Designing a minibinder for aminoglycoside N(6')-acetyltransferase type 1

The target is aminoglycoside N(6')-acetyltransferase type 1: MLRGRAVTLRPATDADVPVLAAIRSTPEVRRWWRGSDDLAGAVRADLADDVLTVYAIEHDGRVVGAIQWYAEGDPDYRHASFDLFLDPEVRGGGLGGDAIRTLARHLIDDHGHHRFTIDPAAANTAAIRAYAKVGFRPVGVLRRYERGEDGRWHDGLLMDLLADDLPD

The starting binder, which serves as the first template, is: MLSPYSRASFESIARLIGNKGSYKRLRRIIRTQHPILSRRLGPEVDEIFADLKREADRLLDDPDSTPEEARAAVAKQVRRLEEVARR

Co-folded model of the target and the binder:
Amino acid sequence: MLRGRAVTLRPATDADVPVLAAIRSTPEVRRWWRGSDDLAGAVRADLADDVLTVYAIEHDGRVVGAIQWYAEGDPDYRHASFDLFLDPEVRGGGLGGDAIRTLARHLIDDHGHHRFTIDPAAANTAAIRAYAKVGFRPVGVLRRYERGEDGRWHDGLLMDLLADDLPD
Amino acid sequence: MLSPYSRASFESIARLIGNKGSYKRLRRIIRTQHPILSRRLGPEVDEIFADLKREADRLLDDPDSTPEEARAAVAKQVRRLEEVARR
Repeated sequence: MLRGRAVTLRPATDADVPVLAAIRSTPEVRRWWRGSDDLAGAVRADLADDVLTVYAIEHDGRVVGAIQWYAEGDPDYRHASFDLFLDPEVRGGGLGGDAIRTLARHLIDDHGHHRFTIDPAAANTAAIRAYAKVGFRPVGVLRRYERGEDGRWHDGLLMDLLADDLPD
Repeated sequence: MLSPYSRASFESIARLIGNKGSYKRLRRIIRTQHPILSRRLGPEVDEIFADLKREADRLLDDPDSTPEEARAAVAKQVRRLEEVARR
């Protein structure tokens, strides 16, 4: 269990699947977190993935989203990558940044990671601004990076954060 | 011979394709592995990665594709990489 300023991060379990699938089904989350018609199955698949670690984000005793990470295992290329989503009802209160800072601090202190990446859609200016506030810096545009539900390829923005850049 | 880390990465790619998983996670793995293997094995791997991306896109877009097809498509590209590594 990892405690931030306003969030608690705990390992997600099968009991969390209904609430996480419900959050992912909202238009605001589905816009950026594409999935099949079986979102509960998609959440279960993430929980079962051996290389992915999924935390439930808790706020005021309620699950409000998930944050997940995986790392490049090659020791000569070590870095960890994040993804997260939040219930739209709690957006704008800094909970996403609190979750990212909390997880990053844990990965620095307990796993020895020094570099983190995230790659939001380039059009997702709200997410980009939130990650910049945490300390992530733009690295570059990933041209035609991800296919949308419309079949069209959309740009991503690669951003990174060094352990030394993480504000207290 | 591919490193254990590269082999594990291709196993993850096969699972992502077979389970109709996130393009984002697939592309992150490729973005890491392509330059590593290009540096170690040379530019011949660029065509192998281009073929891998093309096959992944086709299988992810095909609702009838199976996990076995995904494993086979990835295994084919891994064999090509192993051949380059043996020279």

All structures and binding effects described here are predicted by computation, not measured in a laboratory.

What happens on mutating the binder's serine 12 to glutamate, in helix 1?

Result: The design is predicted to bind worse, and the mutation is dropped. Neither version can be placed reliably on the target, so there are no contacts to explain the difference.

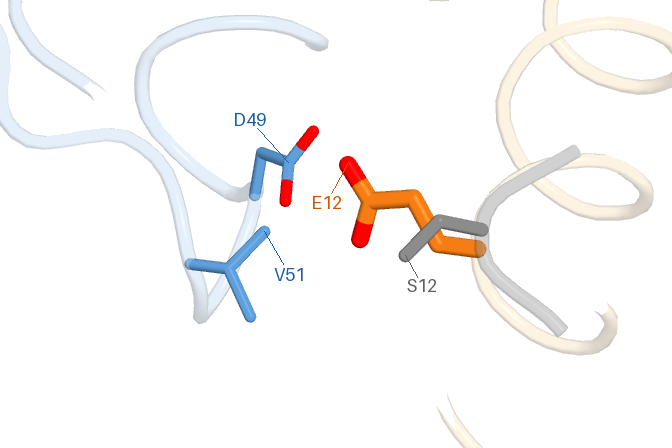
Serine 12 to glutamate, with the old side chain in gray, the new one in orange, and target residues Asp49 and Val51 in blue. Dashes in these pictures mark polar contacts in a single prediction; the text follows the consensus of the predictions, so the two can differ.

What about arginine 28 to glutamine in helix 2, together with aspartate 57 to alanine in helix 3?

Result: Predicted binding stays about the same, and the template is kept. The pair removes a positive and a negative charge, but the binder's position remains uncertain.

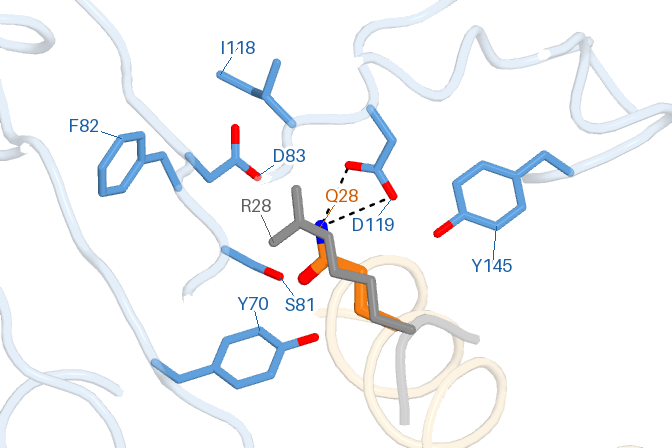
Arginine 28 to glutamine, with target residues including Tyr70, Phe82, Asp83 and Asp119.

How does the binder fare with serine 12 to asparagine plus arginine 27 to lysine, in helices 1 and 2?

Result: The calculation has no real preference, so neither mutation is retained. Position 12 stays polar and position 27 stays positive, and there is still no dependable interface to inspect.

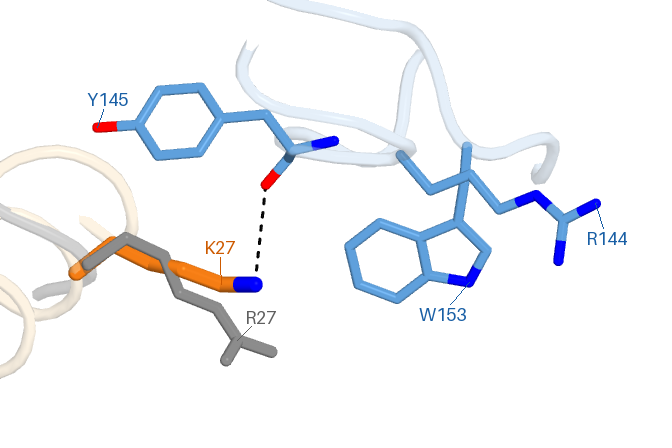
Arginine 27 to lysine, with the target's Arg144, Tyr145 and Trp153.

What does threonine 32 to isoleucine do in helix 2?

Result: It is predicted to be harmless but no help, and the template stands. Trading a hydroxyl group for more hydrocarbon leaves the binder's placement unresolved.

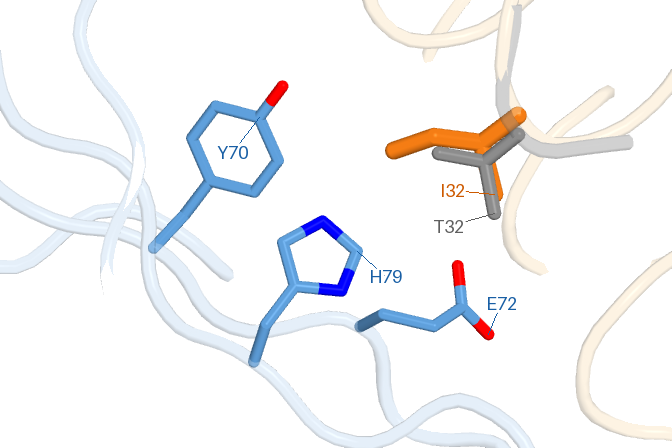
Threonine 32 to isoleucine, with the target's Tyr70, Glu72 and His79.

And one position earlier, arginine 31 to tyrosine?

Result: This design is predicted to bind better and becomes the template. With Arg31 the binder has no well-defined position; now it does, with Tyr31 resting against the target's Leu142 and Leu158. These nonpolar side chains probably suit an aromatic ring better than a charged group.

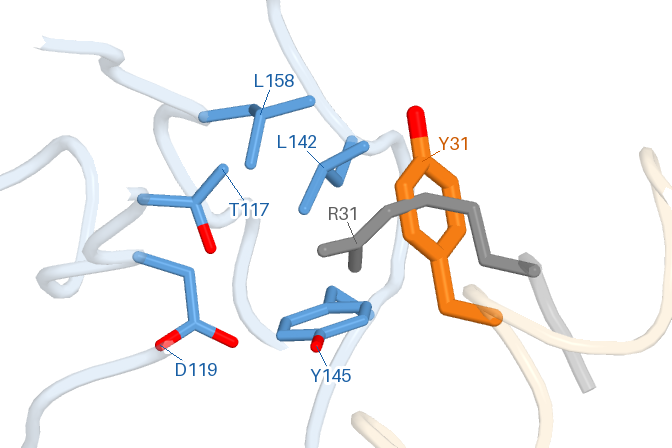
Arginine 31 to tyrosine, with target residues including Leu142, Tyr145 and Leu158.

What is the effect of mutating aspartate 61 to arginine, in helix 3?

Result: The calculation disfavors it, so Asp61 stays. In the template, Asp61 forms a salt bridge with the target's Arg147, whereas the mutant can no longer be placed with confidence. A likely reason is that reversing the charge turns attraction into repulsion.

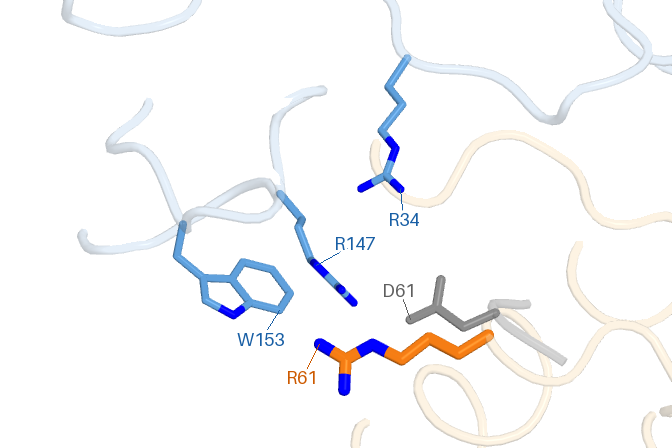
Aspartate 61 to arginine, with the target's Arg34, Arg147 and Trp153.

Back in helix 2, what comes of proline 35 to phenylalanine?

Result: The design is predicted to bind far better, and Phe35 joins Tyr31 in the template. Pro35 makes no lasting contact, while Phe35 lies against the target's Tyr77. Packing between the aromatic rings plausibly drives the gain, and removing a proline may also steady the helix. The improvement comes even though the binder's Arg28 loses its hydrogen bond to the backbone of target Phe82.

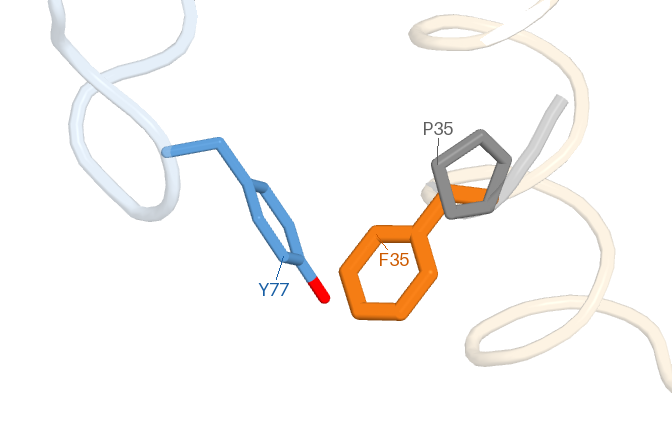
Proline 35 to phenylalanine, with the target's Tyr77.

How does the template respond to arginine 27 to tyrosine, on the same helix?

Result: The mutation is strongly favored by the calculation and is carried forward. Arg27 sits against the target's Tyr145 and Trp153; Tyr27 keeps both contacts and also reaches Glu146. Elsewhere, binder Arg28 regains its hydrogen bond to target Phe82, while binder Lys24 loses contact with target Asp119. The ring may fit well among its aromatic neighbors in this template, though the restored hydrogen bond could also contribute.

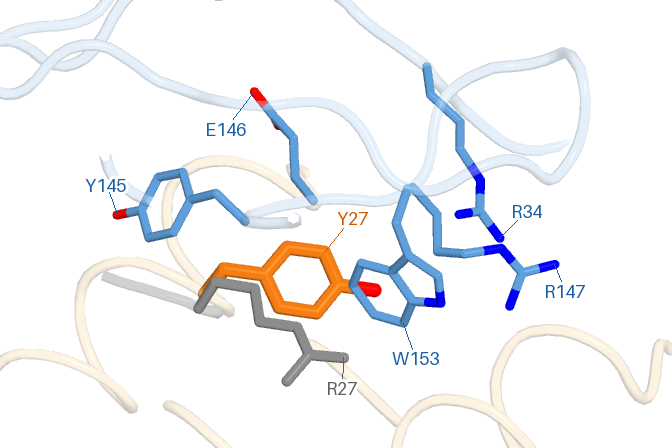
Arginine 27 to tyrosine, with target residues including Tyr145, Glu146 and Trp153.

What about arginine 40 to lysine in helix 2, combined with aspartate 61 to glutamate in helix 3?

Result: The pair is predicted to be roughly neutral and is not adopted. Arg40 forms salt bridges with the target's Asp74 and Asp76, but Lys40 keeps only Asp74. Likewise, Asp61 pairs with the target's Arg34 and Arg147, but Glu61 keeps only Arg147. Binder Lys53 gains a hydrogen bond to the backbone of target Arg144. At these positions, the sign of the charge seems to matter more than the exact side chain.

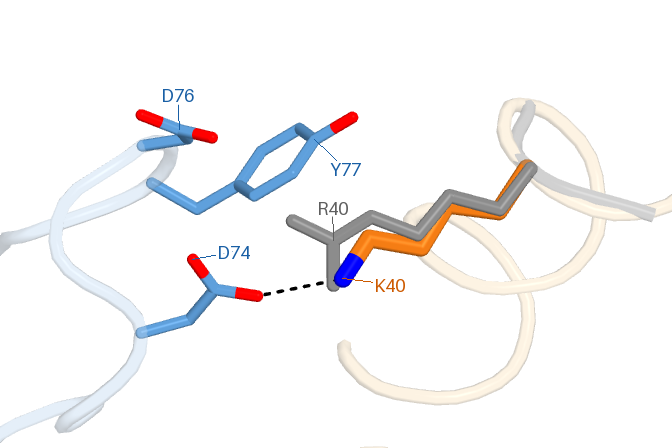
Arginine 40 to lysine, with the target's Asp74, Asp76 and Tyr77.

With Tyr27 and Phe35 in place, what does mutating tyrosine 31 to arginine do?

Result: Restoring the original residue is predicted to be harmful, so Tyr31 remains. Both side chains contact the target's Leu142 and Tyr145, and Arg31 even adds a salt bridge to Asp119 and a hydrogen bond to Tyr145. Meanwhile, binder Tyr27 loses its contact with target Trp153. The new polar interactions may not repay the cost of drawing a charge out of water and onto a largely nonpolar patch.

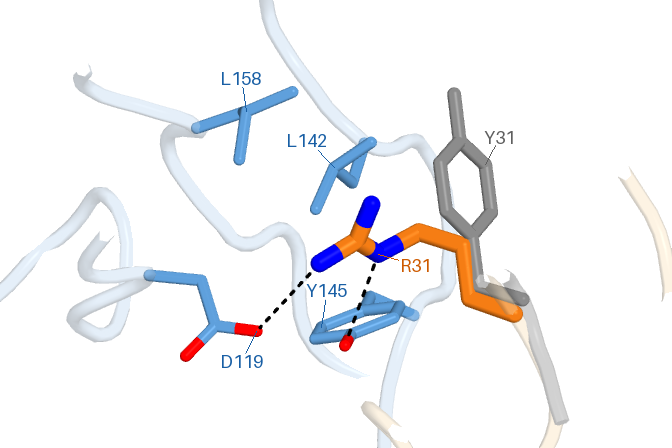
Tyrosine 31 to arginine, with the target's Asp119, Leu142, Tyr145 and Leu158.

And at the same position, tyrosine 31 to leucine?

Result: This design is predicted to bind about as well as the template, which keeps Tyr31. Leucine meets the target's Leu142 and Tyr145 just as tyrosine does. Taken together, the variants suggest that position 31 needs an uncharged side chain with hydrophobic bulk, and that the ring and hydroxyl are optional.

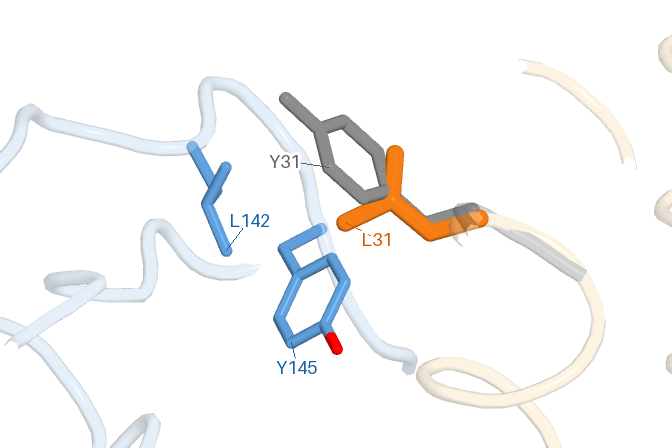
Tyrosine 31 to leucine, with the target's Leu142 and Tyr145.

What follows from isoleucine 29 to valine, also in helix 2?

Result: The calculation sees little difference, and the template is unchanged. Both residues touch the target's Tyr70, so the extra carbon of isoleucine appears to add little.

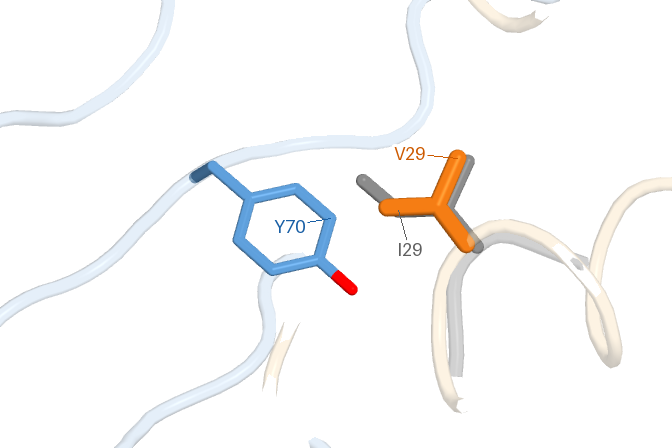
Isoleucine 29 to valine, with the target's Tyr70.

How do glutamine 33 to phenylalanine and isoleucine 36 to leucine act together in helix 2?

Result: The design is predicted to bind far worse, and both mutations are discarded. Gln33 hydrogen bonds to the target's Glu72, and Ile36 nestles against Glu72 and Tyr77. Neither replacement holds a consistent contact. Phenylalanine cannot supply that hydrogen bond, and leucine branches differently from isoleucine, so either or both could be responsible.

The losses spread along the helix: binder Arg25 gives up its salt bridge to target Asp46, Arg28 its hydrogen bond to target Phe82, and Ile29 its contact with target Tyr70. A new hydrogen bond from binder Tyr27 to target Arg34 evidently does not compensate.

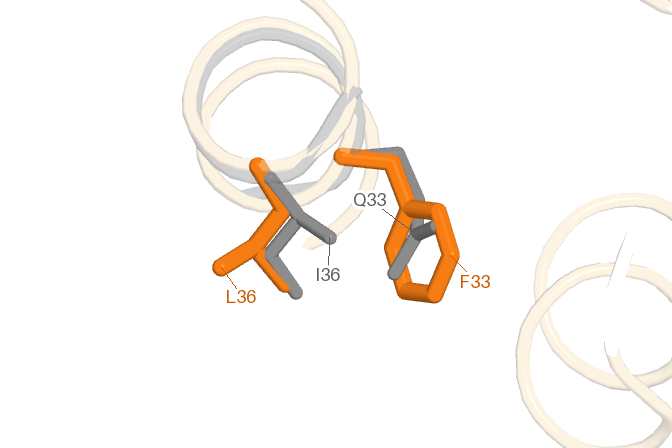
Glutamine 33 to phenylalanine and isoleucine 36 to leucine, with the old binder overlaid on the new pose and no target residues drawn.

What happens with arginine 25 to valine and tyrosine 27 to methionine, near the start of helix 2?

Result: The calculation strongly disfavors the pair, and the template stays. Arg25 forms salt bridges with the target's Asp46 and Asp49 and lies along Leu52 and Tyr70; the short, uncharged valine keeps only Leu52. Met27 merely grazes the target's Tyr145, where Tyr27 engages Tyr145, Glu146 and Trp153. Binder Arg28 again loses its bond to target Phe82.

Binder Tyr23 does gain contacts with target Glu146 and Arg147, and binder Lys24 gains a hydrogen bond to the backbone of target Asp119. The lost charge pairing and packing probably outweigh these, though the two mutations cannot be judged separately.

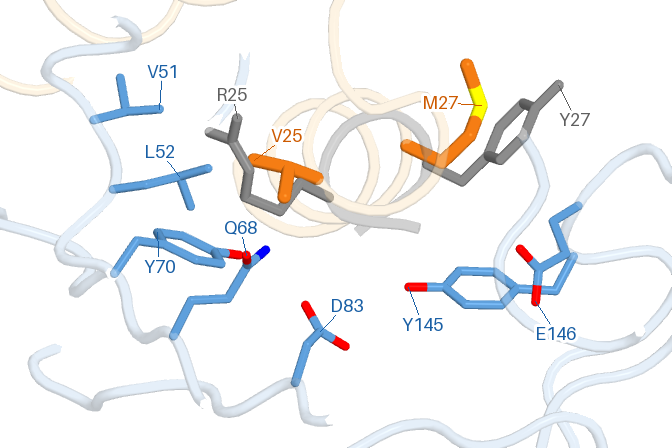
Arginine 25 to valine and tyrosine 27 to methionine, with target residues including Leu52, Tyr70, Tyr145 and Glu146.

What about tyrosine 27 to arginine, paired with isoleucine 29 to tryptophan?

Result: The combination is predicted to be helpful and becomes the template. Arg27 keeps the tyrosine's contacts with target Tyr145 and Glu146, gives up Trp153, and adds salt bridges to Asp119 and Glu146. Trp29 only brushes target Tyr70, against which Ile29 rests. Elsewhere, binder Ser12 gains a hydrogen bond to target Asp50, and binder Arg15 moves its salt bridge from target Asp49 to Asp50. Binder Tyr23 picks up target Trp33, while binder Arg25 loses its salt bridge to target Asp46.

With Ile29 present, the calculation much prefers tyrosine to arginine at position 27. This design differs from the earlier template carrying Arg27, Tyr31 and Phe35 only by Trp29, which points to the tryptophan as the source of the gain. Its own faint contact does not explain why; it may shift how the binder sits.

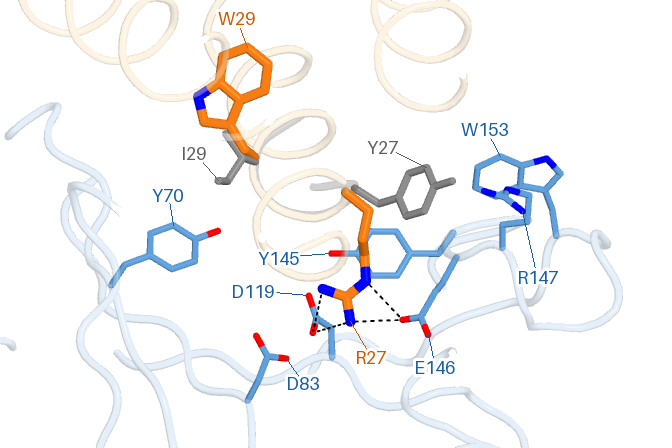
Tyrosine 27 to arginine and isoleucine 29 to tryptophan, with target residues including Tyr70, Asp119, Tyr145, Glu146 and Trp153.

This last design is the best overall and is predicted to bind far better than the start, with a confidently modelled interface. It carries isoleucine 29 to tryptophan, arginine 31 to tyrosine and proline 35 to phenylalanine.

Its sequence is: MLSPYSRASFESIARLIGNKGSYKRLRRWIYTQHFILSRRLGPEVDEIFADLKREADRLLDDPDSTPEEARAAVAKQVRRLEEVARR

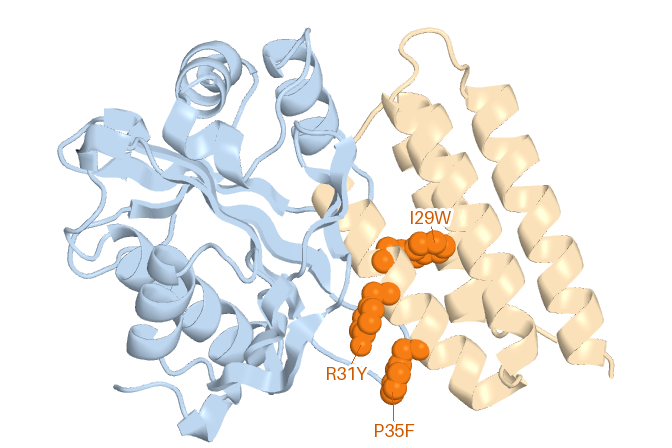
The whole final complex, with the target in pale blue, the binder in pale orange, and side chains that differ from the start as orange spheres.

For this target, the predictions favor a binder whose helix 2 combines positive charges with well-placed hydrophobic groups. Its basic residues meet the target's acidic ones: Lys24 pairs with Glu146, Arg25 with Asp49, Arg27 with Asp119 and Glu146, Arg28 with Asp83 and Asp119, and Arg40 with Asp74 and Asp76. For packing, the predictions favor tyrosine or leucine at position 31 against target Leu142, and Phe35 and Ile36 against target Tyr77, with Gln33 hydrogen bonding to target Glu72. Position 27 depends on context, with tyrosine preferred alongside Ile29 and arginine doing well alongside Trp29. On the flanking helices, a neutral polar residue at position 12 suits target Asp50, and an acidic one at position 61 suits target Arg147.

The predictions argue against glutamate at position 12 and arginine at 31 or 61. They also disfavor replacing Gln33 and Ile36 with phenylalanine and leucine, or Arg25 and Tyr27 with valine and methionine, though these mutations are assessed only in pairs.